# Designing a nanobody against a RelE/ParE family toxin

How can one protein surface satisfy oily side chains and charges of both signs at once? That is the problem at this site on a type II toxin-antitoxin system RelE/ParE family toxin from Actinomycetes, where strand and helix residues place hydrophobic groups among acids and arginines.

Target sequence: MSDQSYRIEVSGSAMRALSRLPEKMADAVLRFLDGPLTENPMRVTKPLGAELDSMRSGYVGIAYRVLVRIDEDKRVVQVMRIAHRADAYRPF

Starting nanobody sequence: EVQLAESGGGLVEPGGSLRLSCAASGRNVSRYTLGWGRQAPGKQRELVATILKNGFEIYVDSVKGRFTISRDNAKNTVYLQMNSLKPEDTAVYYCNALNPSGRGLPGFSWGQGTQVTVSS

A model of the two together, with the target as the first chain:
């Protein structure tokens, strides 16, 4: 019966990326952030490795990725990057 | 489905302030991710500010620190407080609500828009 949701924080760079997306993609990203990601971020993201091993990736459609860092204790999801899959996994 | 009506636009000098209002009907705004977009002449509409269902506020860099989005559930209304206005803020401002998925609705419902003109 837990209805405890996560708080979503969005980095400045991720917000800039969001603001540049076509409306349809911005819609899809916001829908992901405000639904599945708040409700169960671990279920809807996949762990990353190497330089990104502190992060997880969520998929928005075929082409876009949302990179996050999850603090389970504070129940906060930090959205660090929103990018096309071709560029999403570059080092920070 | 939610219906949105903007008001509060107008002509203002640089450095001035305006408060836009967006009255919602048909649905309770507390159930929605809500926001404001704007469309300047010759440009595509861009998102400006968003307030998530959990209350987290998101702003584009160009307005961060100057604009504040807020929600008043009792009045079923969303606001955009715009301070330190610049000529670059001139646009038609539209309120939006992110519709629930799986209901056959478009992603966003948009209002009709309200004109904001910042000119000396």
């Amino acid at each position: 019966m837990s209805d405890q949701s996560y708080r979503i924080e969005v980095s400045g760079s991720a917000m800039r990326a969001l603001s540049r997306l076509p409306e349809k993609m911005a819609d899809a990203v916001l829908r992901f952030l405000d639904g599945p990601l708040t409700e169960n971020p671990m279920r809807v993201t996949k762990p990353l490795g190497a330089e990104l091993d502190s992060m997880r990736s969520g998929y928005v459609g075929i082409a876009y990725r949302v990179l996050v860092r999850i603090d389970e204790d504070k129940r906060v999801v930090q959205v660090m990057r929103i990018a096309h899959r071709a560029d999403a996994y570059r080092p920070f | 489905e939610v219906q949105l009506a903007e008001s509060g636009g107008g002509l203002v000098e640089p450095g001035g302030s305006l408060r836009l209002s967006c009255a919602a009907s048909g649905r309770n705004v507390s159930r929605y991710t809500l926001g404001w977009g704007r469309q300047a002449p010759g440009k595509q509409r861009e998102l400006v500010a968003t307030i998530l269902k959990n209350g987290f506020e998101i702003y584009v860099d160009s307005v961060k620190g100057r604009f504040t989005i807020s929600r008043d559930n009792a009045k079923n209304t969303v606001y955009l407080q715009m301070n330190s206005l610049k000529p670059e803020d001139t646009a038609v401002y539209y309120c939006n609500a992110l519709n629930p998925s799986g209901r056959g609705l478009p992603g966003f419902s948009w209002g009709q828009g309200t004109q904001v003109t910042v000119s000396s």

All structures and outcomes here are computed, with no experiment to confirm them. Numbering is sequential along each chain, rather than by an antibody scheme. Every variant edits the nanobody and is compared with the baseline, the best design so far.

## Variant 1

Q: What do T33N in CDR1 and F56H in CDR2 do?

A: Predicted affinity is lower. In the baseline, Thr33 hydrogen-bonds to target Asp34, and Phe56 rests against target Ile8 and Glu9. The variant has no reliable pose, so the fate of these contacts is unknown.

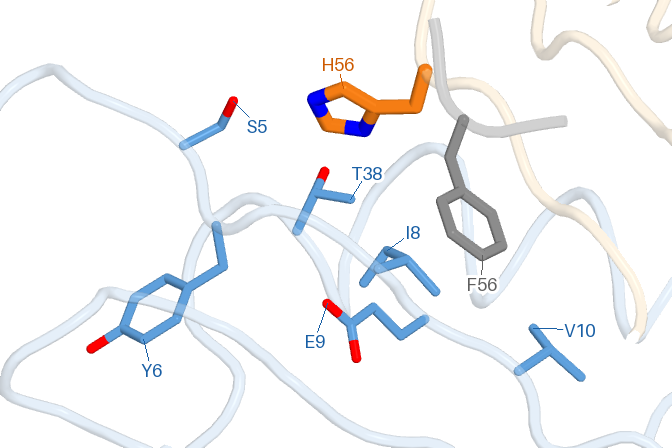
F56H is shown near target Ile8 and Glu9, with the old side chain gray, the new one orange and target residues blue. Here and below, any dashes link polar atoms that lie close in one sampled model; a bond that most other predictions lack is treated as absent in the text.

## Variant 2

Q: How does T33R fare with I58F in CDR2?

A: The variant ranks lower. Its placement is uncertain, but both edits add bulk. Arginine could pair with target Asp34 yet may be too long, and phenylalanine may not fit where Ile58 meets target Val10 and Met15.

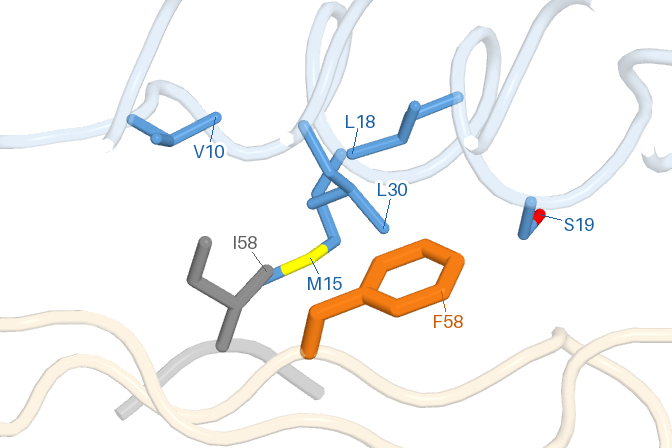
I58F is shown with target Val10, Met15 and Leu18.

## Variant 3

Q: What about N54V in CDR2 with L98R in CDR3?

A: The pair is predicted to be deleterious. Binder Asn54 only grazes the target, whereas Leu98 lies against target Asp27, Leu30 and Arg31. A positive charge may sit poorly beside the last two, though no dependable pose confirms it.

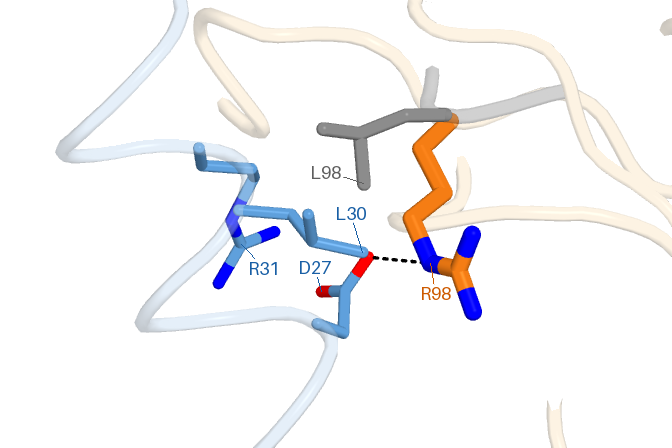
L98R is shown with target Asp27, Leu30 and Arg31.

## Variant 4

Q: What follows from I58D with F108H in CDR3?

A: Predicted affinity is much lower, and the pose is unresolved. Ile58 covers target Val10 and Met15, while Phe108 lies along target Glu23, Asp27 and Leu30. Making both more polar probably sacrifices hydrophobic packing.

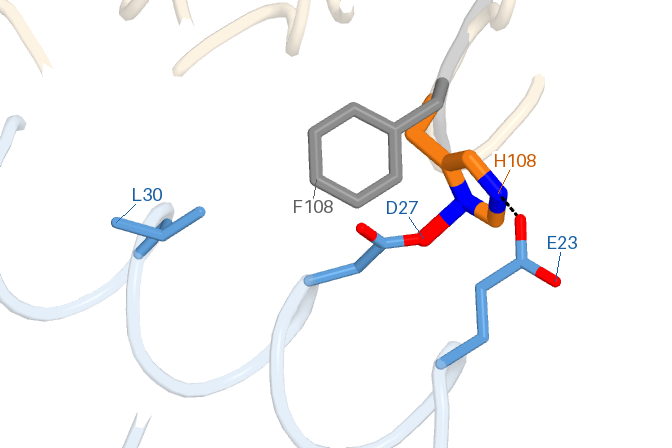
F108H is shown with target Glu23, Asp27 and Leu30.

## Variant 5

Q: How do two tyrosines, L98Y and F108Y, compare with the baseline?

A: They are computed to be unfavorable. Both original residues touch target Leu30, where extra bulk and hydroxyl groups may be hard to accommodate. Without a trustworthy pose, this remains an inference.

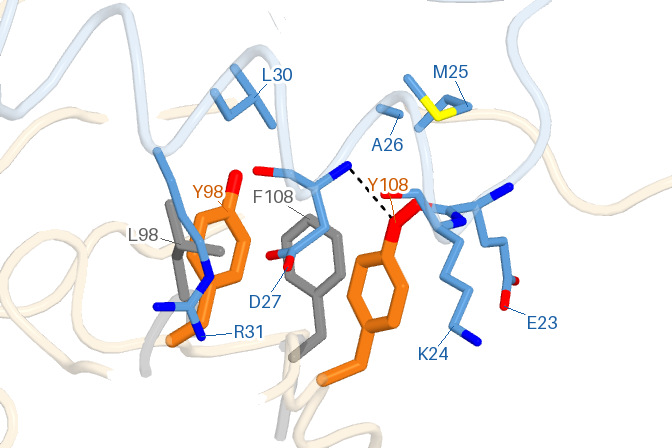
L98Y and F108Y are shown with target Glu23, Asp27, Leu30 and Arg31.

## Variant 6

Q: What happens with K53R and F56D, both in CDR2?

A: Predicted affinity is much higher, and this becomes the baseline. Like the lysine, Arg53 packs against target Asp34 and hydrogen-bonds to it through the binder backbone. It adds a salt bridge and a hydrogen bond to that residue's backbone.

Asp56 trades phenylalanine's packing against target Ile8 and Glu9 for a salt bridge with target Arg7 and a hydrogen bond to the Ile8 backbone. Elsewhere, the backbone of binder Gly107 gains a hydrogen bond to target Asp27. Matching charges and satisfying an exposed strand backbone plausibly explain the gain, though the edits are not tested separately.

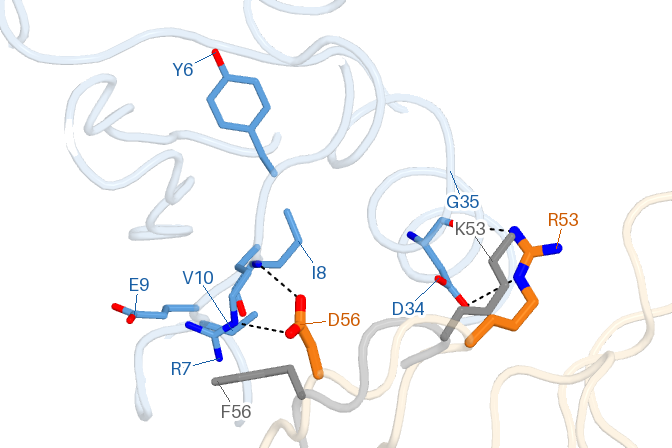
K53R and F56D are shown with target Arg7, Ile8 and Asp34.

## Variant 7

Q: What is the effect of P100F and P106L in CDR3?

A: The variant ranks far lower and cannot be placed reliably. Both prolines merely brush target Arg31, and Pro106 also Asp27, so contacts explain little. Proline restricts the backbone, and these may help shape the loop.

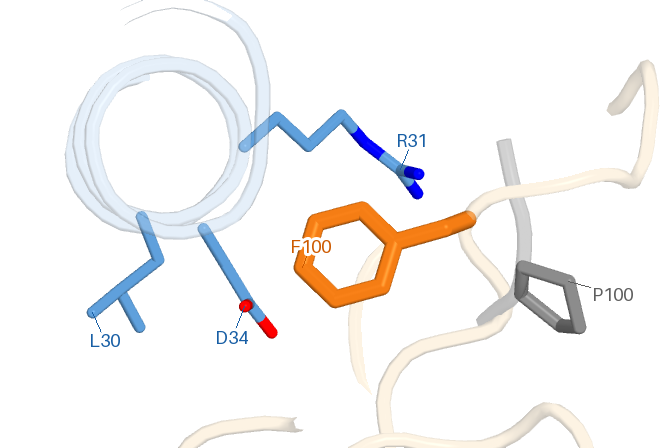
P100F is overlaid on the earlier pose near target Leu30, Arg31 and Asp34.

## Variant 8

Q: Where do Y59F in CDR2 and S101R in CDR3 leave the design?

A: They are predicted to be neutral, and the baseline stays. Phe59 skims target Gly12 and Met15, as the tyrosine does. Arg101 packs against target Arg31 more than serine does, but brings like charges together, and the effects may cancel. Binder Gly107 also loses its hydrogen bond.

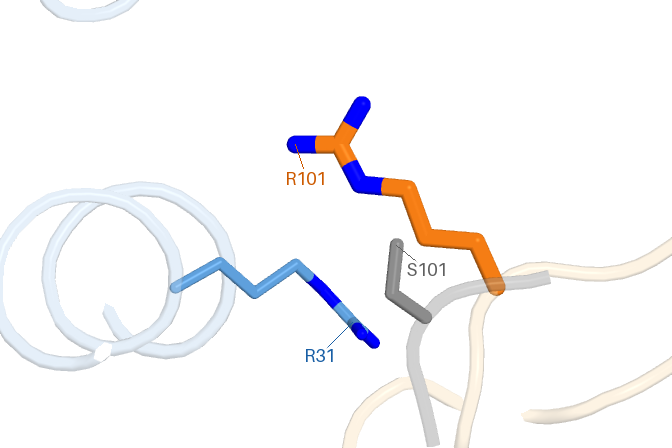
S101R is shown with target Arg31.

## Variant 9

Q: How does the design respond to L52S and Y59R in CDR2?

A: The pair is computed to be strongly unfavorable. Leu52 nestles against target Ile8 and Asp34, and small, polar serine probably cannot fill that space. With the pose uncertain, a cost from Arg59 is also possible.

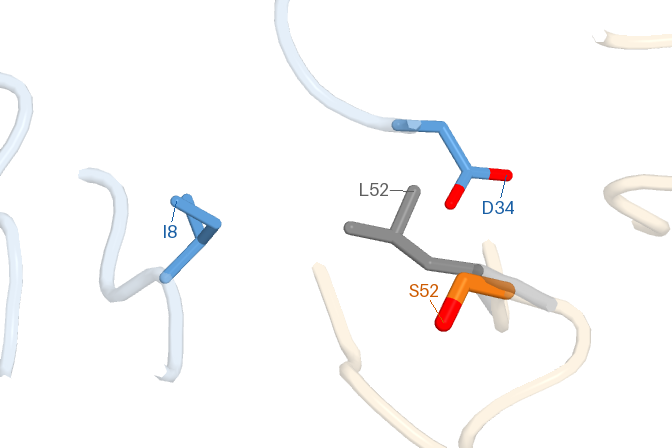
L52S is overlaid on the earlier pose beside target Ile8 and Asp34.

## Variant 10

Q: What do R53M and D56N, two uncharged replacements, do?

A: Predicted affinity is much lower. Met53 keeps the packing against target Asp34 and the bond from its own backbone, but loses arginine's additional hydrogen bond. Asn56 still bonds to the backbone of target Ile8. However, the salt bridges to target Asp34 and Arg7 both vanish, as does the binder's Gly107 bond. With so much else retained, charge pairing likely matters at one or both positions.

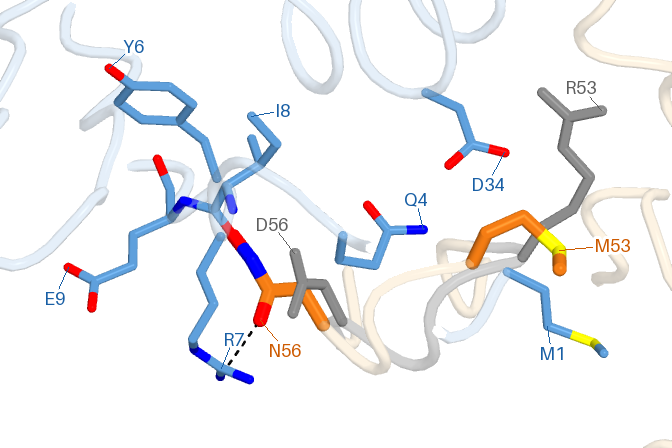
R53M and D56N are shown with target Arg7, Ile8 and Asp34.

## Variant 11

Q: How do the neighboring edits L52N and R53Y fare?

A: They rank far lower, with no clear binding arrangement. Asparagine offers target Ile8 less hydrophobic surface than leucine does, and tyrosine cannot replace arginine's salt bridge with target Asp34. Either could contribute.

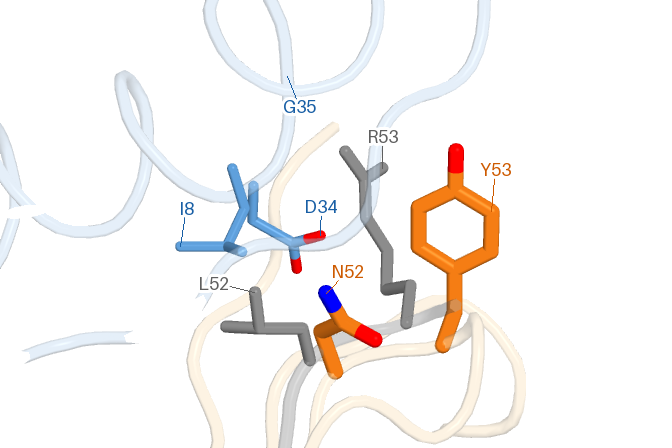
L52N and R53Y are overlaid on the earlier pose near target Ile8 and Asp34.

## Variant 12

Q: What comes of L52R with N99D in CDR3?

A: The combination is predicted to be strongly deleterious. Target Asp34 and Arg31 might seem natural partners for these charges, yet no credible pose emerges. Arg52 may disrupt packing against target Ile8. Binder Asn99 bonds to Arg31 through its backbone, which needs no charge.

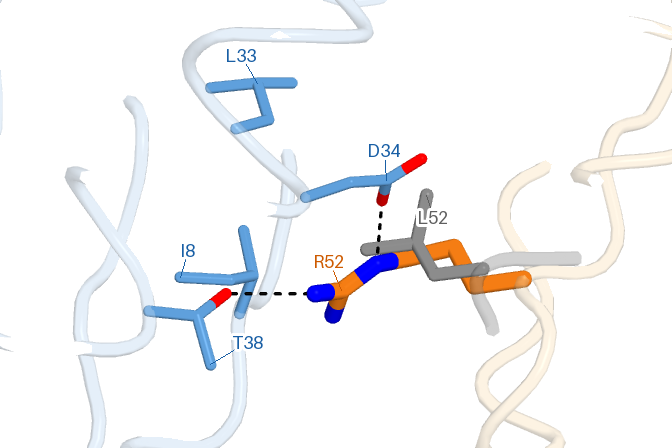
L52R is shown with target Ile8, Leu33 and Asp34.

## Variant 13

Q: What about N54D and I58V in CDR2?

A: Predicted affinity is far lower, and the pose is doubtful. Valine is one carbon shorter than isoleucine and may reach target Val10 and Met15 less well. Binder Asn54 hardly touches target Tyr6, so its contacts do not explain the loss.

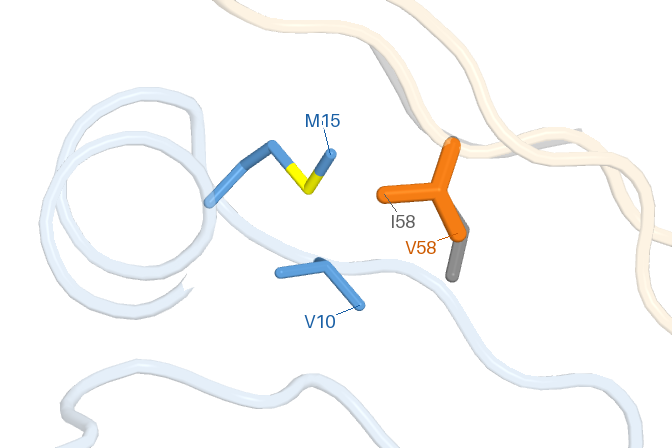
I58V is overlaid on the earlier pose beside target Val10 and Met15.

## Variant 14

Q: What happens when Y59N accompanies G107I in CDR3?

A: The variant ranks much lower and lacks a reliable pose. Tyr59 has little target contact to lose. Gly107 bonds to target Asp27 through its backbone, and a branched side chain may hinder the loop conformation involved.

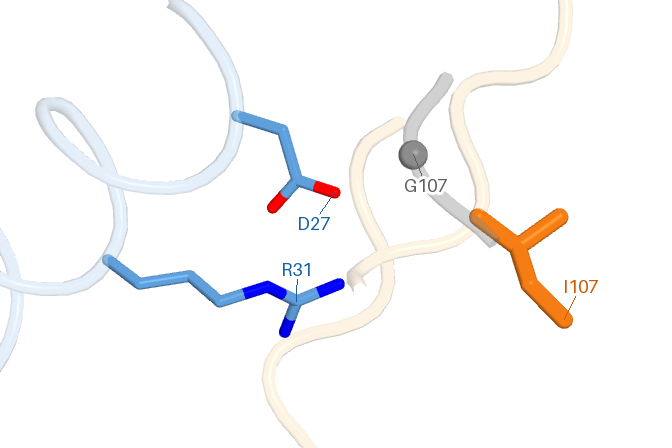
G107I is overlaid on the earlier pose near target Asp27 and Arg31.

## Variant 15

Q: How does N99D fare alongside G107R?

A: The pair is computed to be highly unfavorable. Asp99 keeps the backbone bond to target Arg31, while Arg107 loses the one to target Asp27 and only grazes it. Neither forms a salt bridge. Variant 8 loses the same bond harmlessly, so that alone seems an insufficient explanation.

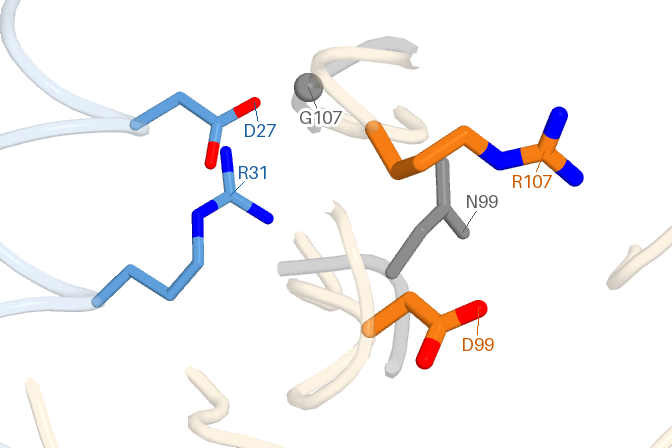
N99D and G107R are shown with target Asp27 and Arg31.

## Variant 16

Q: What do N99I and G107S do at those same positions?

A: Predicted affinity is again much lower. The original residues bond to target Arg31 and Asp27 through their backbones, so altered loop shape is a plausible cause, although the variant's pose is too uncertain to tell.

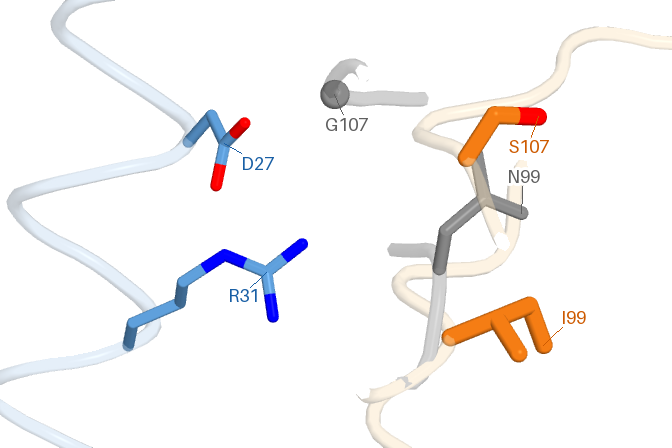
N99I and G107S are overlaid on the earlier pose near target Asp27 and Arg31.

## Variant 17

Q: What results from L52R with F108N?

A: The design ranks far lower, with its placement unresolved. Leu52 meets target Ile8, and Phe108 spans target Glu23, Ala26, Asp27 and Leu30. Polar replacements probably weaken packing in both regions.

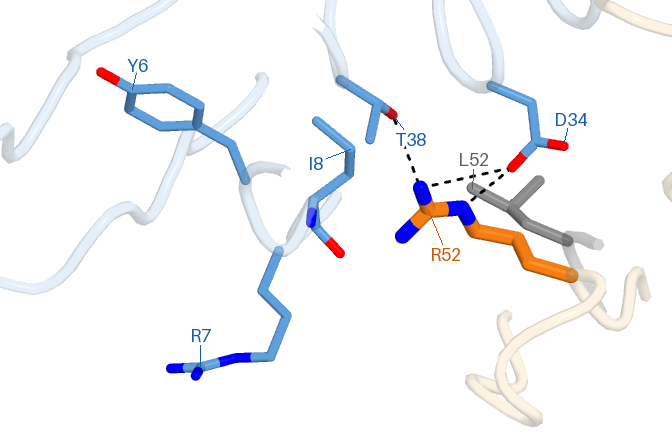
L52R is shown with target Ile8, Asp34 and Thr38.

## Variant 18

Q: How do two isoleucines, T33I and L98I, compare with the baseline?

A: They are predicted to be strongly beneficial and are carried forward. Binder Ile33 exchanges threonine's hydrogen bond to target Asp34 for packing against target Leu30 and Asp34. Ile98 retains leucine's partners, target Asp27, Leu30 and Arg31. Binder Asp56 gains packing against target Ile8, while Arg53 loses its bond to the Asp34 backbone. Better hydrophobic coverage of Leu30 may explain the gain, but neither edit is isolated.

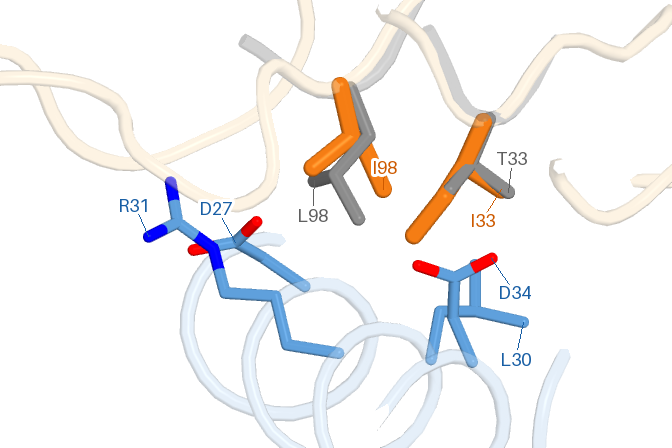
T33I and L98I are shown with target Asp27, Leu30, Arg31 and Asp34.

## What the target wants from a binder

The best design carries T33I, K53R, F56D and L98I, and ranks far higher than the start with a confidently predicted interface.

Final sequence: EVQLAESGGGLVEPGGSLRLSCAASGRNVSRYILGWGRQAPGKQRELVATILRNGDEIYVDSVKGRFTISRDNAKNTVYLQMNSLKPEDTAVYYCNAINPSGRGLPGFSWGQGTQVTVSS

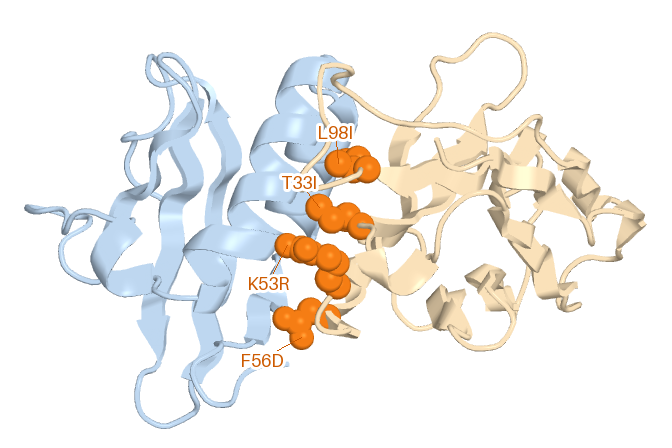
The whole final complex is shown with the target pale blue, the binder pale orange and side chains that differ from the start as orange spheres.

Because every variant pairs two edits, preferences at single positions are inferences. The predictions favor hydrophobic side chains of fitting size: binder Ile33, Ile98 and Phe108 around target Leu30, Leu52 against target Ile8 and Leu33, and Ile58 against target Val10 and Met15.

They also favor well-placed charges. Binder Arg53 pairs with target Asp34. Binder Asp56 bonds to the target's Ile8 backbone and packs against Arg7, although the final model no longer shows their salt bridge. The untested framework adds salt bridges from Arg45 to target Glu23 and from Asp61 to target Arg16, plus a hydrogen bond from Trp110 to Glu23.

In CDR3, the predictions favor keeping both prolines, along with Asn99 and Gly107, whose backbones bond to target Arg31 and Asp27. They argue against polar or oversized replacements at the packing positions, against neutralizing positions 53 and 56 together, and against adding a charge merely because an opposite one lies nearby.